Q: The target is the bacterial endo-1,4-beta-xylanase Z: MLRKMLPGTLALLMLMSGASIQAEEKAQSGKQGAAELKTTIPVNMDYLIYLPENYDEKEKWPLMLFLHGAGERGDNLDLVTVHGPPKLIKNGKQFPFIVVSPQCPKEQLWQPVELTALLNDIEKNYKVDKDRIYVTGLSMGGFGTWSLAAYTPYRFAALVPICGGGEKFWVKKIKHVPIWVFHGAKDGAVPLDRSQTLVDVLKKEKADVSFTIYPEAGHDSWTETYNNPEVYEWLLKQKRKPEKEVRAAEAKAEAERKAKREAAKKKK

The starting binder is a nanobody, numbered sequentially along its chain: QVQLQESGGGLVQAGGSLRLSCAASGNTDSLYRMGWYRQAPGKEREFVAAISSDGSTAYADSVKGRFTISRDNAKNTVYLQMNSLKPEDTAVYYCASGDFEYWGQGTQVTVSS

Modelled complex:
Amino acid sequence: MLRKMLPGTLALLMLMSGASIQAEEKAQSGKQGAAELKTTIPVNMDYLIYLPENYDEKEKWPLMLFLHGAGERGDNLDLVTVHGPPKLIKNGKQFPFIVVSPQCPKEQLWQPVELTALLNDIEKNYKVDKDRIYVTGLSMGGFGTWSLAAYTPYRFAALVPICGGGEKFWVKKIKHVPIWVFHGAKDGAVPLDRSQTLVDVLKKEKADVSFTIYPEAGHDSWTETYNNPEVYEWLLKQKRKPEKEVRAAEAKAEAERKAKREAAKKKK
Amino acid sequence: QVQLQESGGGLVQAGGSLRLSCAASGNTDSLYRMGWYRQAPGKEREFVAAISSDGSTAYADSVKGRFTISRDNAKNTVYLQMNSLKPEDTAVYYCASGDFEYWGQGTQVTVSS
């Protein structure tokens, strides 16, 4: 049977007549033209990696990606161990999951594309359960947690952003991801409303979001959080929702809202 | 804001020791992390040591085993015990806090050969 819709065939036909299109779109003085950039950018990122006890006894393990704050940027990995899971591990704590703790370069911010490249390499080289990847971070790493999740909204099983913030326009993209947010009420470096704004959007979208506010904490809301065993217990219960499953649930919810609107109209 | 005041610098012969102090005053919200950086003439400022509020530490490779960072939370003071000093340790030493956006004035350490 002949294919009636061949978008590639249409693009090919335009390319075969492309001499006139390229001539019309070529940049000239006083005129706009089309051009192409086709390149690669190297990603160089040092990281600490923790493998659970008895790592070789299982085929796959959950993975936590931990994103440090602005003060741990640099080229010395020991600095990454002053806070969070890498600190706890250095002090003898064992986790039943892989922990990856990259170091952000000096004067940089966390970039989702670079973190994605790191995670792709980790998944290739280690026994990662792709359905149980968690992202957490503090301060700058809290912002990184929000932005990475929005960049790849179907990749993560759960998020623990601490004293961070992000773009409220993009946070709806991750309303299907379980999120547990932490912030100090007295935080002078990153005001509480940087988390509250995102939580409010997610709650309006009926997301699975929890928000713990420490009423007496300033900027250090991560020490108490990472010392709380309930955080890790909660994470270990979470499993990634594939895009197909998320879209099916969204379609069902939209159909139910539509039916309610039609019922309300009939009563009037 | 926080104010950071270093003290304890000076001239010392190679192999000697010095103890630096950094007293913090004002808004102490930034003291969840304190640390030391140094800058030698003509060089970029470099990381030396850091300590979290609960006493966890990190060190640059060049000073590990010779320098010890510690803190007294009751006095809001951080210390750098510098042992086995080398001429390469000659620099202005800066105390820092928070995400290392708050800095003291610096204290000179000079190690003669």

Where do they meet?

A: The site spans the target's Gly69 to Lys90, with Lys106, Gly188, Ala189 and a patch from His219 to Thr223. All three CDRs and some framework residues engage it. The structures and binding effects here are computed predictions, not experimental findings.

Q: The first round is Arg33Tyr, in CDR1. The arginine pairs with target Glu72, hydrogen-bonds to His83 and rests against Gly71. In brief, what is the predicted consequence?

A: Steep decline. No reliable binding pose emerges. The ring may fit poorly where a flexible chain could adapt. The starting design remains the parent.

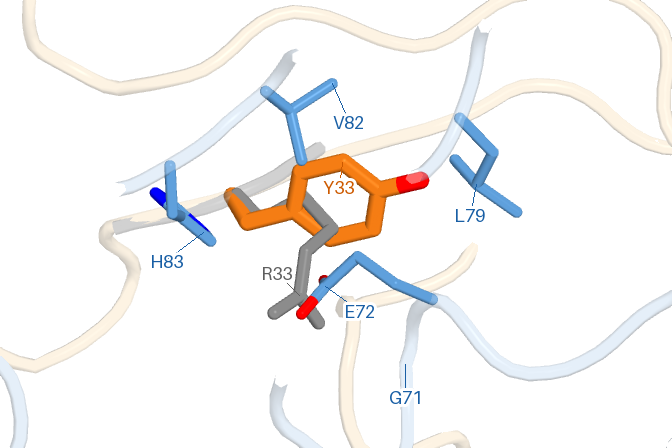
Arg33Tyr laid onto the parent's pose near Gly71, Glu72 and His83, with the old side chain gray, the new orange and target residues blue. Dashes in these pictures mark polar contacts in a single prediction; the text counts only contacts that most of the models share.

Q: Next come Arg33Leu, Thr57Asp in CDR2 and Gly98Pro in CDR3. Besides the arginine's contacts, Thr57 bonds through its backbone to target Lys90, while Gly98 has no steady partner. What happens to predicted affinity?

A: It rises greatly, making this the parent. Leu33 nestles against target Gly71, Glu72 and Val82, Pro98 meets Gly71, and Asp57 keeps the backbone bond. Closer nonpolar packing may explain it, though no single substitution can take the credit.

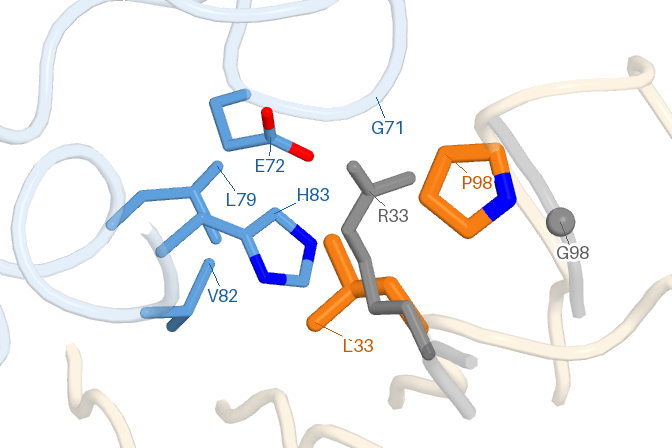
Arg33Leu and Gly98Pro beside target Gly71, Glu72 and Val82.

Q: What would you expect from Asp57Pro, at the residue holding target Lys90?

A: Expect roughly unchanged binding, so the parent stays. Proline preserves the backbone bond, suggesting that the side chain matters little here.

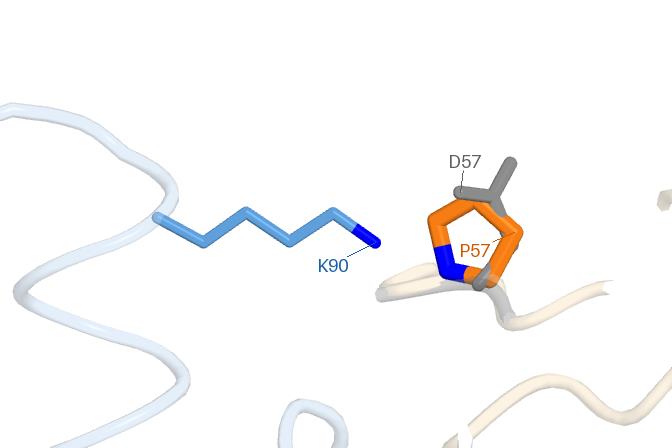
Asp57Pro beside target Lys90.

Q: Tyr32 in CDR1 lies against target His219, Asp220 and Trp222, and bonds to the His219 backbone. Is predicted binding gained or reduced with Tyr32Asn?

A: Gained, and this becomes the parent. Asn32 hydrogen-bonds to target Asp220 and still touches Trp222. A small amide probably suits that carboxylate better than a large ring does.

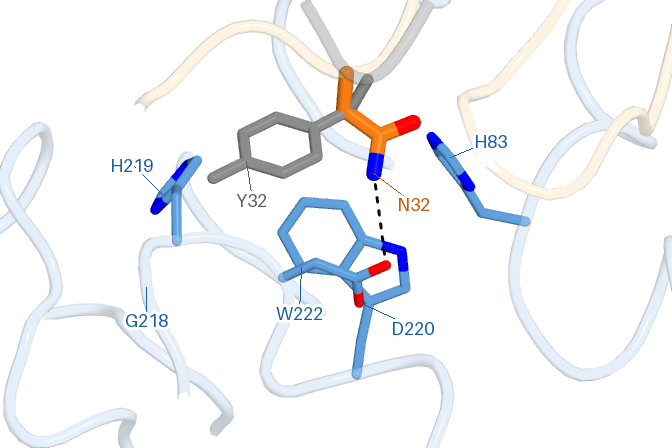
Tyr32Asn near target His219, Asp220 and Trp222.

Q: Now Asp54Glu in CDR2, with Asp99Val and Glu101Asn in CDR3. Asp54 pairs with target Lys87, Asp99 bonds to the Gly71 backbone near like-charged Glu72, and Glu101 pairs with Arg73. What is your best estimate?

A: Binding weakens, by this estimate. Glu54 keeps its salt bridge and reaches target Thr223, but approaches negatively charged Asp220. Val99 only grazes target Gly71, Asn101 has no steady partner, and Asn32 loses its bond. Any of these could contribute. The parent stands.

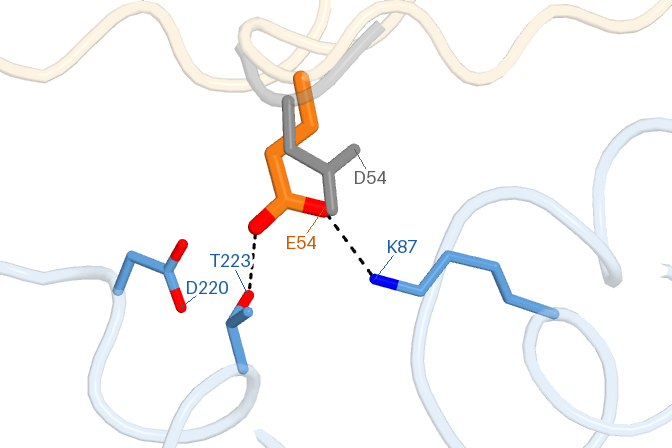
Asp54Glu among target Lys87, Asp220 and Thr223.

Q: Leu33 sits against target Gly71, Glu72 and Val82. Briefly, what is predicted for Leu33His?

A: Sharp decline, with no dependable pose, so it is dropped. As with tyrosine, a rigid ring seems ill-suited to this spot.

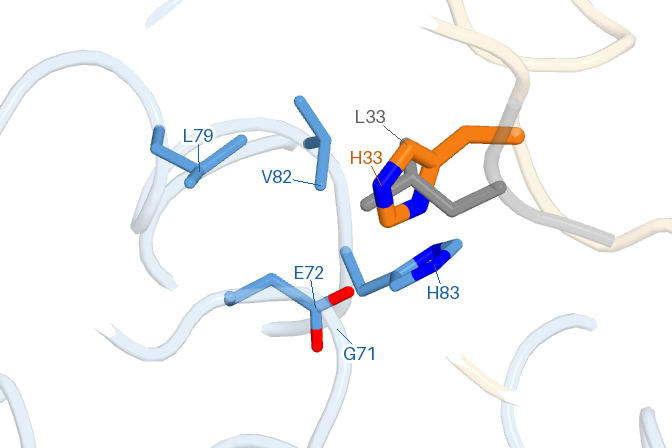
Leu33His near target Gly71, Glu72 and Val82.

Q: Thr28 in CDR1 makes no lasting contact with the target. What does Thr28Ile do to modelled affinity?

A: Raises it, giving a new parent. Ile28 has no lasting contact either, so the contacts don't explain the gain.

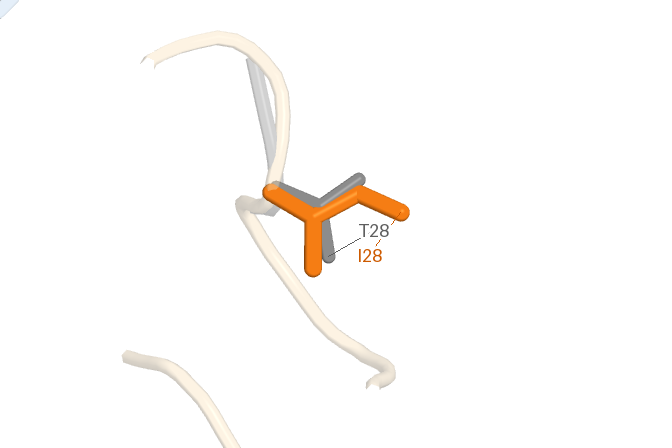
Thr28Ile, with no target residue close enough to draw.

Q: Ala58 in CDR2 rests on target Asp78 and Leu79. What would you expect from Ala58Glu?

A: Expect much weaker binding; no convincing pose is found. Glutamate probably crowds a tight spot and brings negative charge beside target Asp78. Alanine stays.

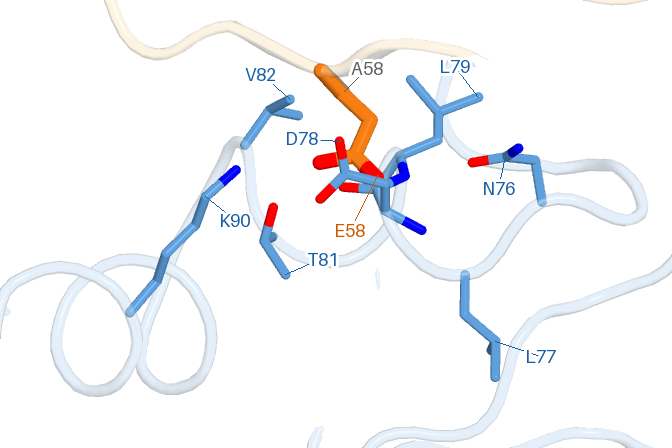
Ala58Glu laid onto the parent's pose near target Asp78 and Leu79.

Q: Take Ser30Ile, Asn32His and Asp54Tyr together. Ser30 in CDR1 brushes target Gly188, Ala189 and His219, Asn32 bonds to Asp220, and Asp54 pairs with Lys87. Is predicted binding gained or reduced?

A: Reduced, so the parent stays. Ile30 skims target Ala189, His32 lies against His219, Asp220 and Trp222, and Tyr54 bonds to His83 and the Val82 backbone. These contacts may not repay the lost hydrogen bond and salt bridge.

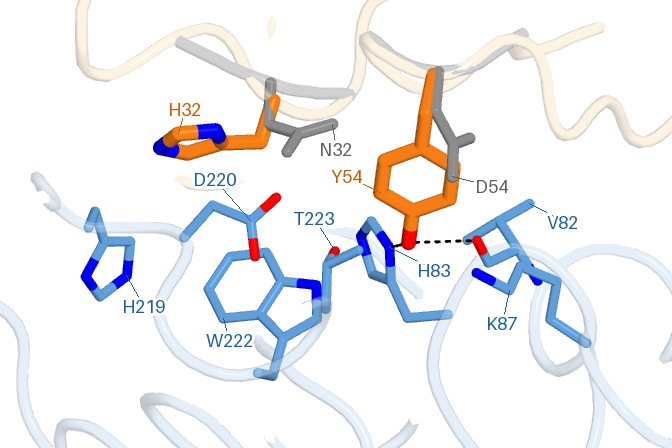
Asp54Tyr and Asn32His near target Val82, His83, Lys87 and Asp220.

Q: Phe100 in CDR3 now leans on target Ala189. Do you estimate that Phe100Tyr strengthens, weakens or preserves binding?

A: Weakens it greatly, by this estimate. Tyr100 still meets target Ala189, while Asn32 trades its Asp220 bond for contact with Trp222. The hydroxyl may disturb the neighbouring fit, though the contacts hardly explain so large a loss. Phenylalanine stays.

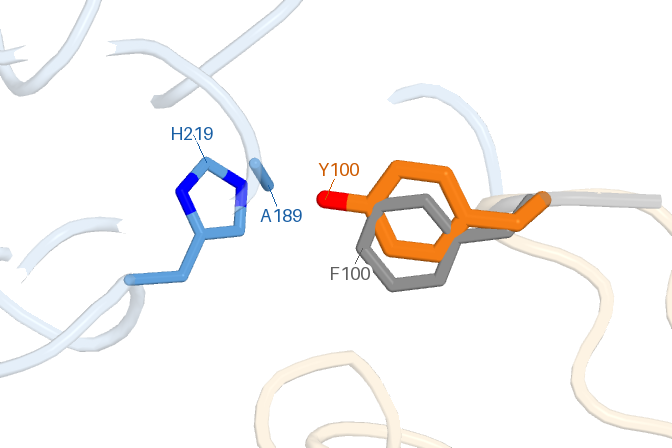
Phe100Tyr beside target Ala189 and His219.

Q: Asp99 touches target Gly71 and bonds to its backbone, close to the negative Glu72. In short, what is predicted for Asp99Ile?

A: Severe decline, and it is discarded. Ile99 merely brushes target Ala70, Gly71 and Arg73. Losing the hydrogen bond apparently costs more than removing the charge repulsion saves.

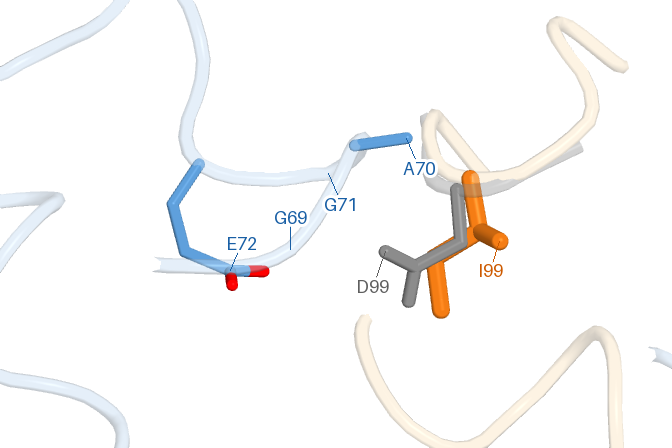
Asp99Ile near target Ala70, Gly71 and Glu72.

Q: What does Asp99Tyr, replacing that same partner of target Gly71, do to computed affinity?

A: Lowers it sharply. Tyr99 bonds to target Glu72 and His83 and reaches His219 and Trp222. Yet the Gly71 backbone bond disappears, as do Leu33's contact with target Glu72 and Glu101's bridge to target Arg73. The ring probably gains contacts at its neighbours' expense. Aspartate stays.

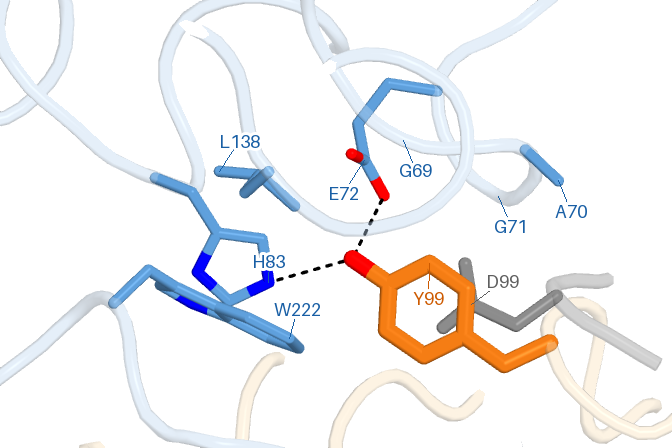
Asp99Tyr among target Gly71, Glu72, His83 and Trp222.

Q: Asn32Tyr, Asp54Lys and Asp99Lys change the residues holding target Asp220, Lys87 and Gly71, respectively. What would you expect?

A: Expect far weaker binding, with no credible pose. Three polar anchors change at once, and Lys54 may repel target Lys87, but the blame cannot be divided. None is kept.

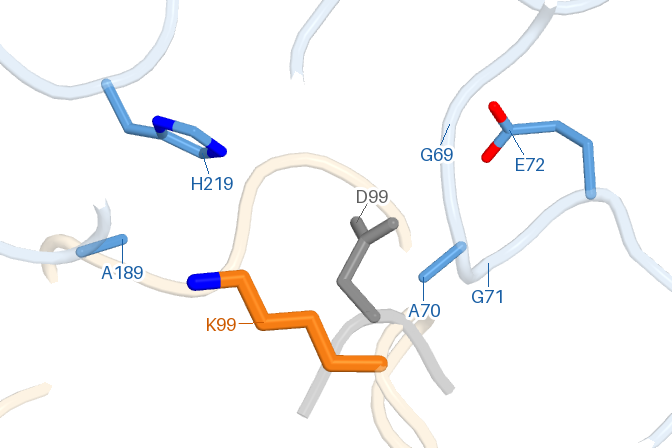
Asp99Lys laid onto the parent's pose near target Gly71 and Glu72.

Q: Consider Asp54Arg, Tyr59Arg and Glu101Asp. Asp54 and Glu101 pair with target Lys87 and Arg73, while Tyr59 in CDR2 bonds through its backbone to Asp78. Is modelled binding gained or reduced?

A: Greatly reduced. Arg54 switches to target Asp220, which loses its bond to the binder's Asn32. Arg59 keeps the backbone bond, but the shorter Asp101 loses its partner, and framework Glu44 parts from target Lys106. One new salt bridge seemingly cannot replace those lost. The parent stands.

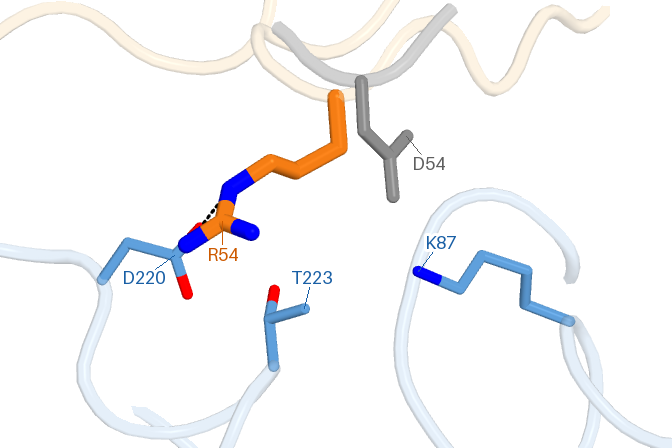
Asp54Arg among target Lys87, Asp220 and Thr223.

Q: Leu33Pro replaces the leucine lying against target Gly71, Glu72 and Val82. What is your estimate?

A: Binding weakens greatly, by this estimate. Pro33 scarcely reaches target Glu72, Val82 and His83. The binder's Ala58 and Glu101 also lose target Leu79 and Arg73, respectively. Proline is probably too short and may strain the backbone. Leucine stays.

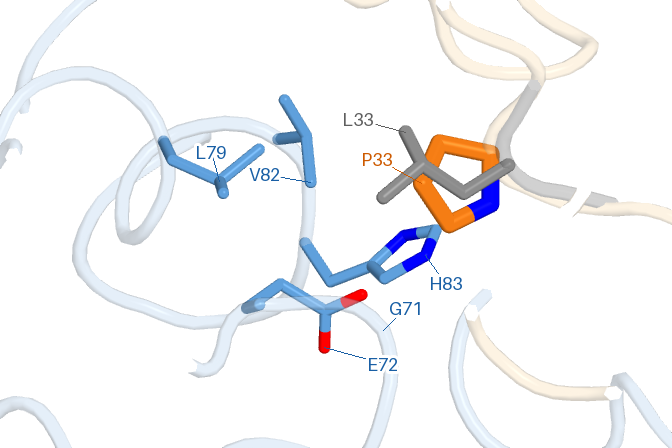
Leu33Pro near target Glu72, Val82 and His83.

Q: Asn32 hydrogen-bonds to target Asp220. What is predicted for Asn32Leu?

A: Decline. Leu32 rests against target His219, Asp220 and Trp222 but cannot make that bond. Its size resembles asparagine's, so polarity seems to matter. Asparagine stays.

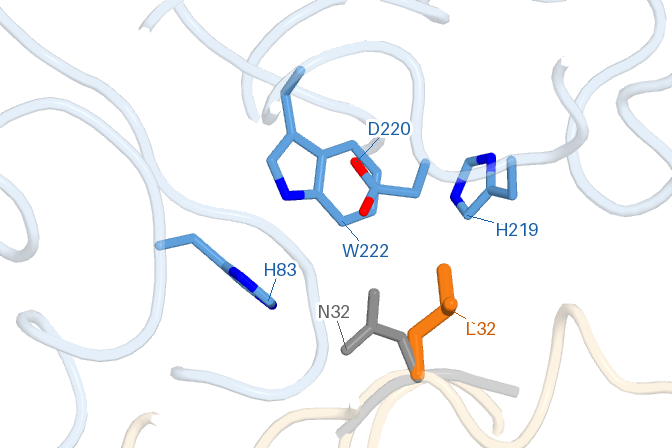
Asn32Leu beside target His219, Asp220 and Trp222.

Q: Which design comes out best overall?

A: The one carrying Thr28Ile, Tyr32Asn, Arg33Leu, Thr57Asp and Gly98Pro. It is predicted to bind far better than the start, with a confidently modelled interface: QVQLQESGGGLVQAGGSLRLSCAASGNIDSLNLMGWYRQAPGKEREFVAAISSDGSDAYADSVKGRFTISRDNAKNTVYLQMNSLKPEDTAVYYCASPDFEYWGQGTQVTVSS

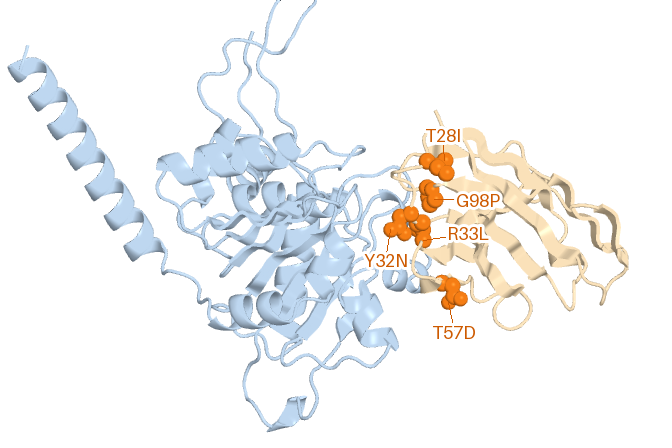
The final complex, with the target pale blue, the binder pale orange and the changed side chains as orange spheres.

Q: What does this target want from a binder?

A: The predictions favor compact packing supported by well-placed polar contacts. Leu33 and Pro98, introduced together, cover target Gly71, with the leucine also reaching Val82. Small Ala58 fits against target Asp78 and Leu79, and Phe100 against Ala189. Asn32 supplies an amide for target Asp220, and Asp99 a hydrogen bond to the Gly71 backbone.

The binder's Glu44, Asp54 and Glu101 pair with target Lys106, Lys87 and Arg73, although none is tested alone. Position 57 binds through its backbone and tolerates proline, while Ile28 helps for unclear reasons.

The predictions disfavor tyrosine, histidine or proline at binder position 33, tyrosine or leucine at 32, glutamate at 58, tyrosine at 100, and isoleucine or tyrosine at 99. Extra contacts seem to be worth little when they displace the existing anchors.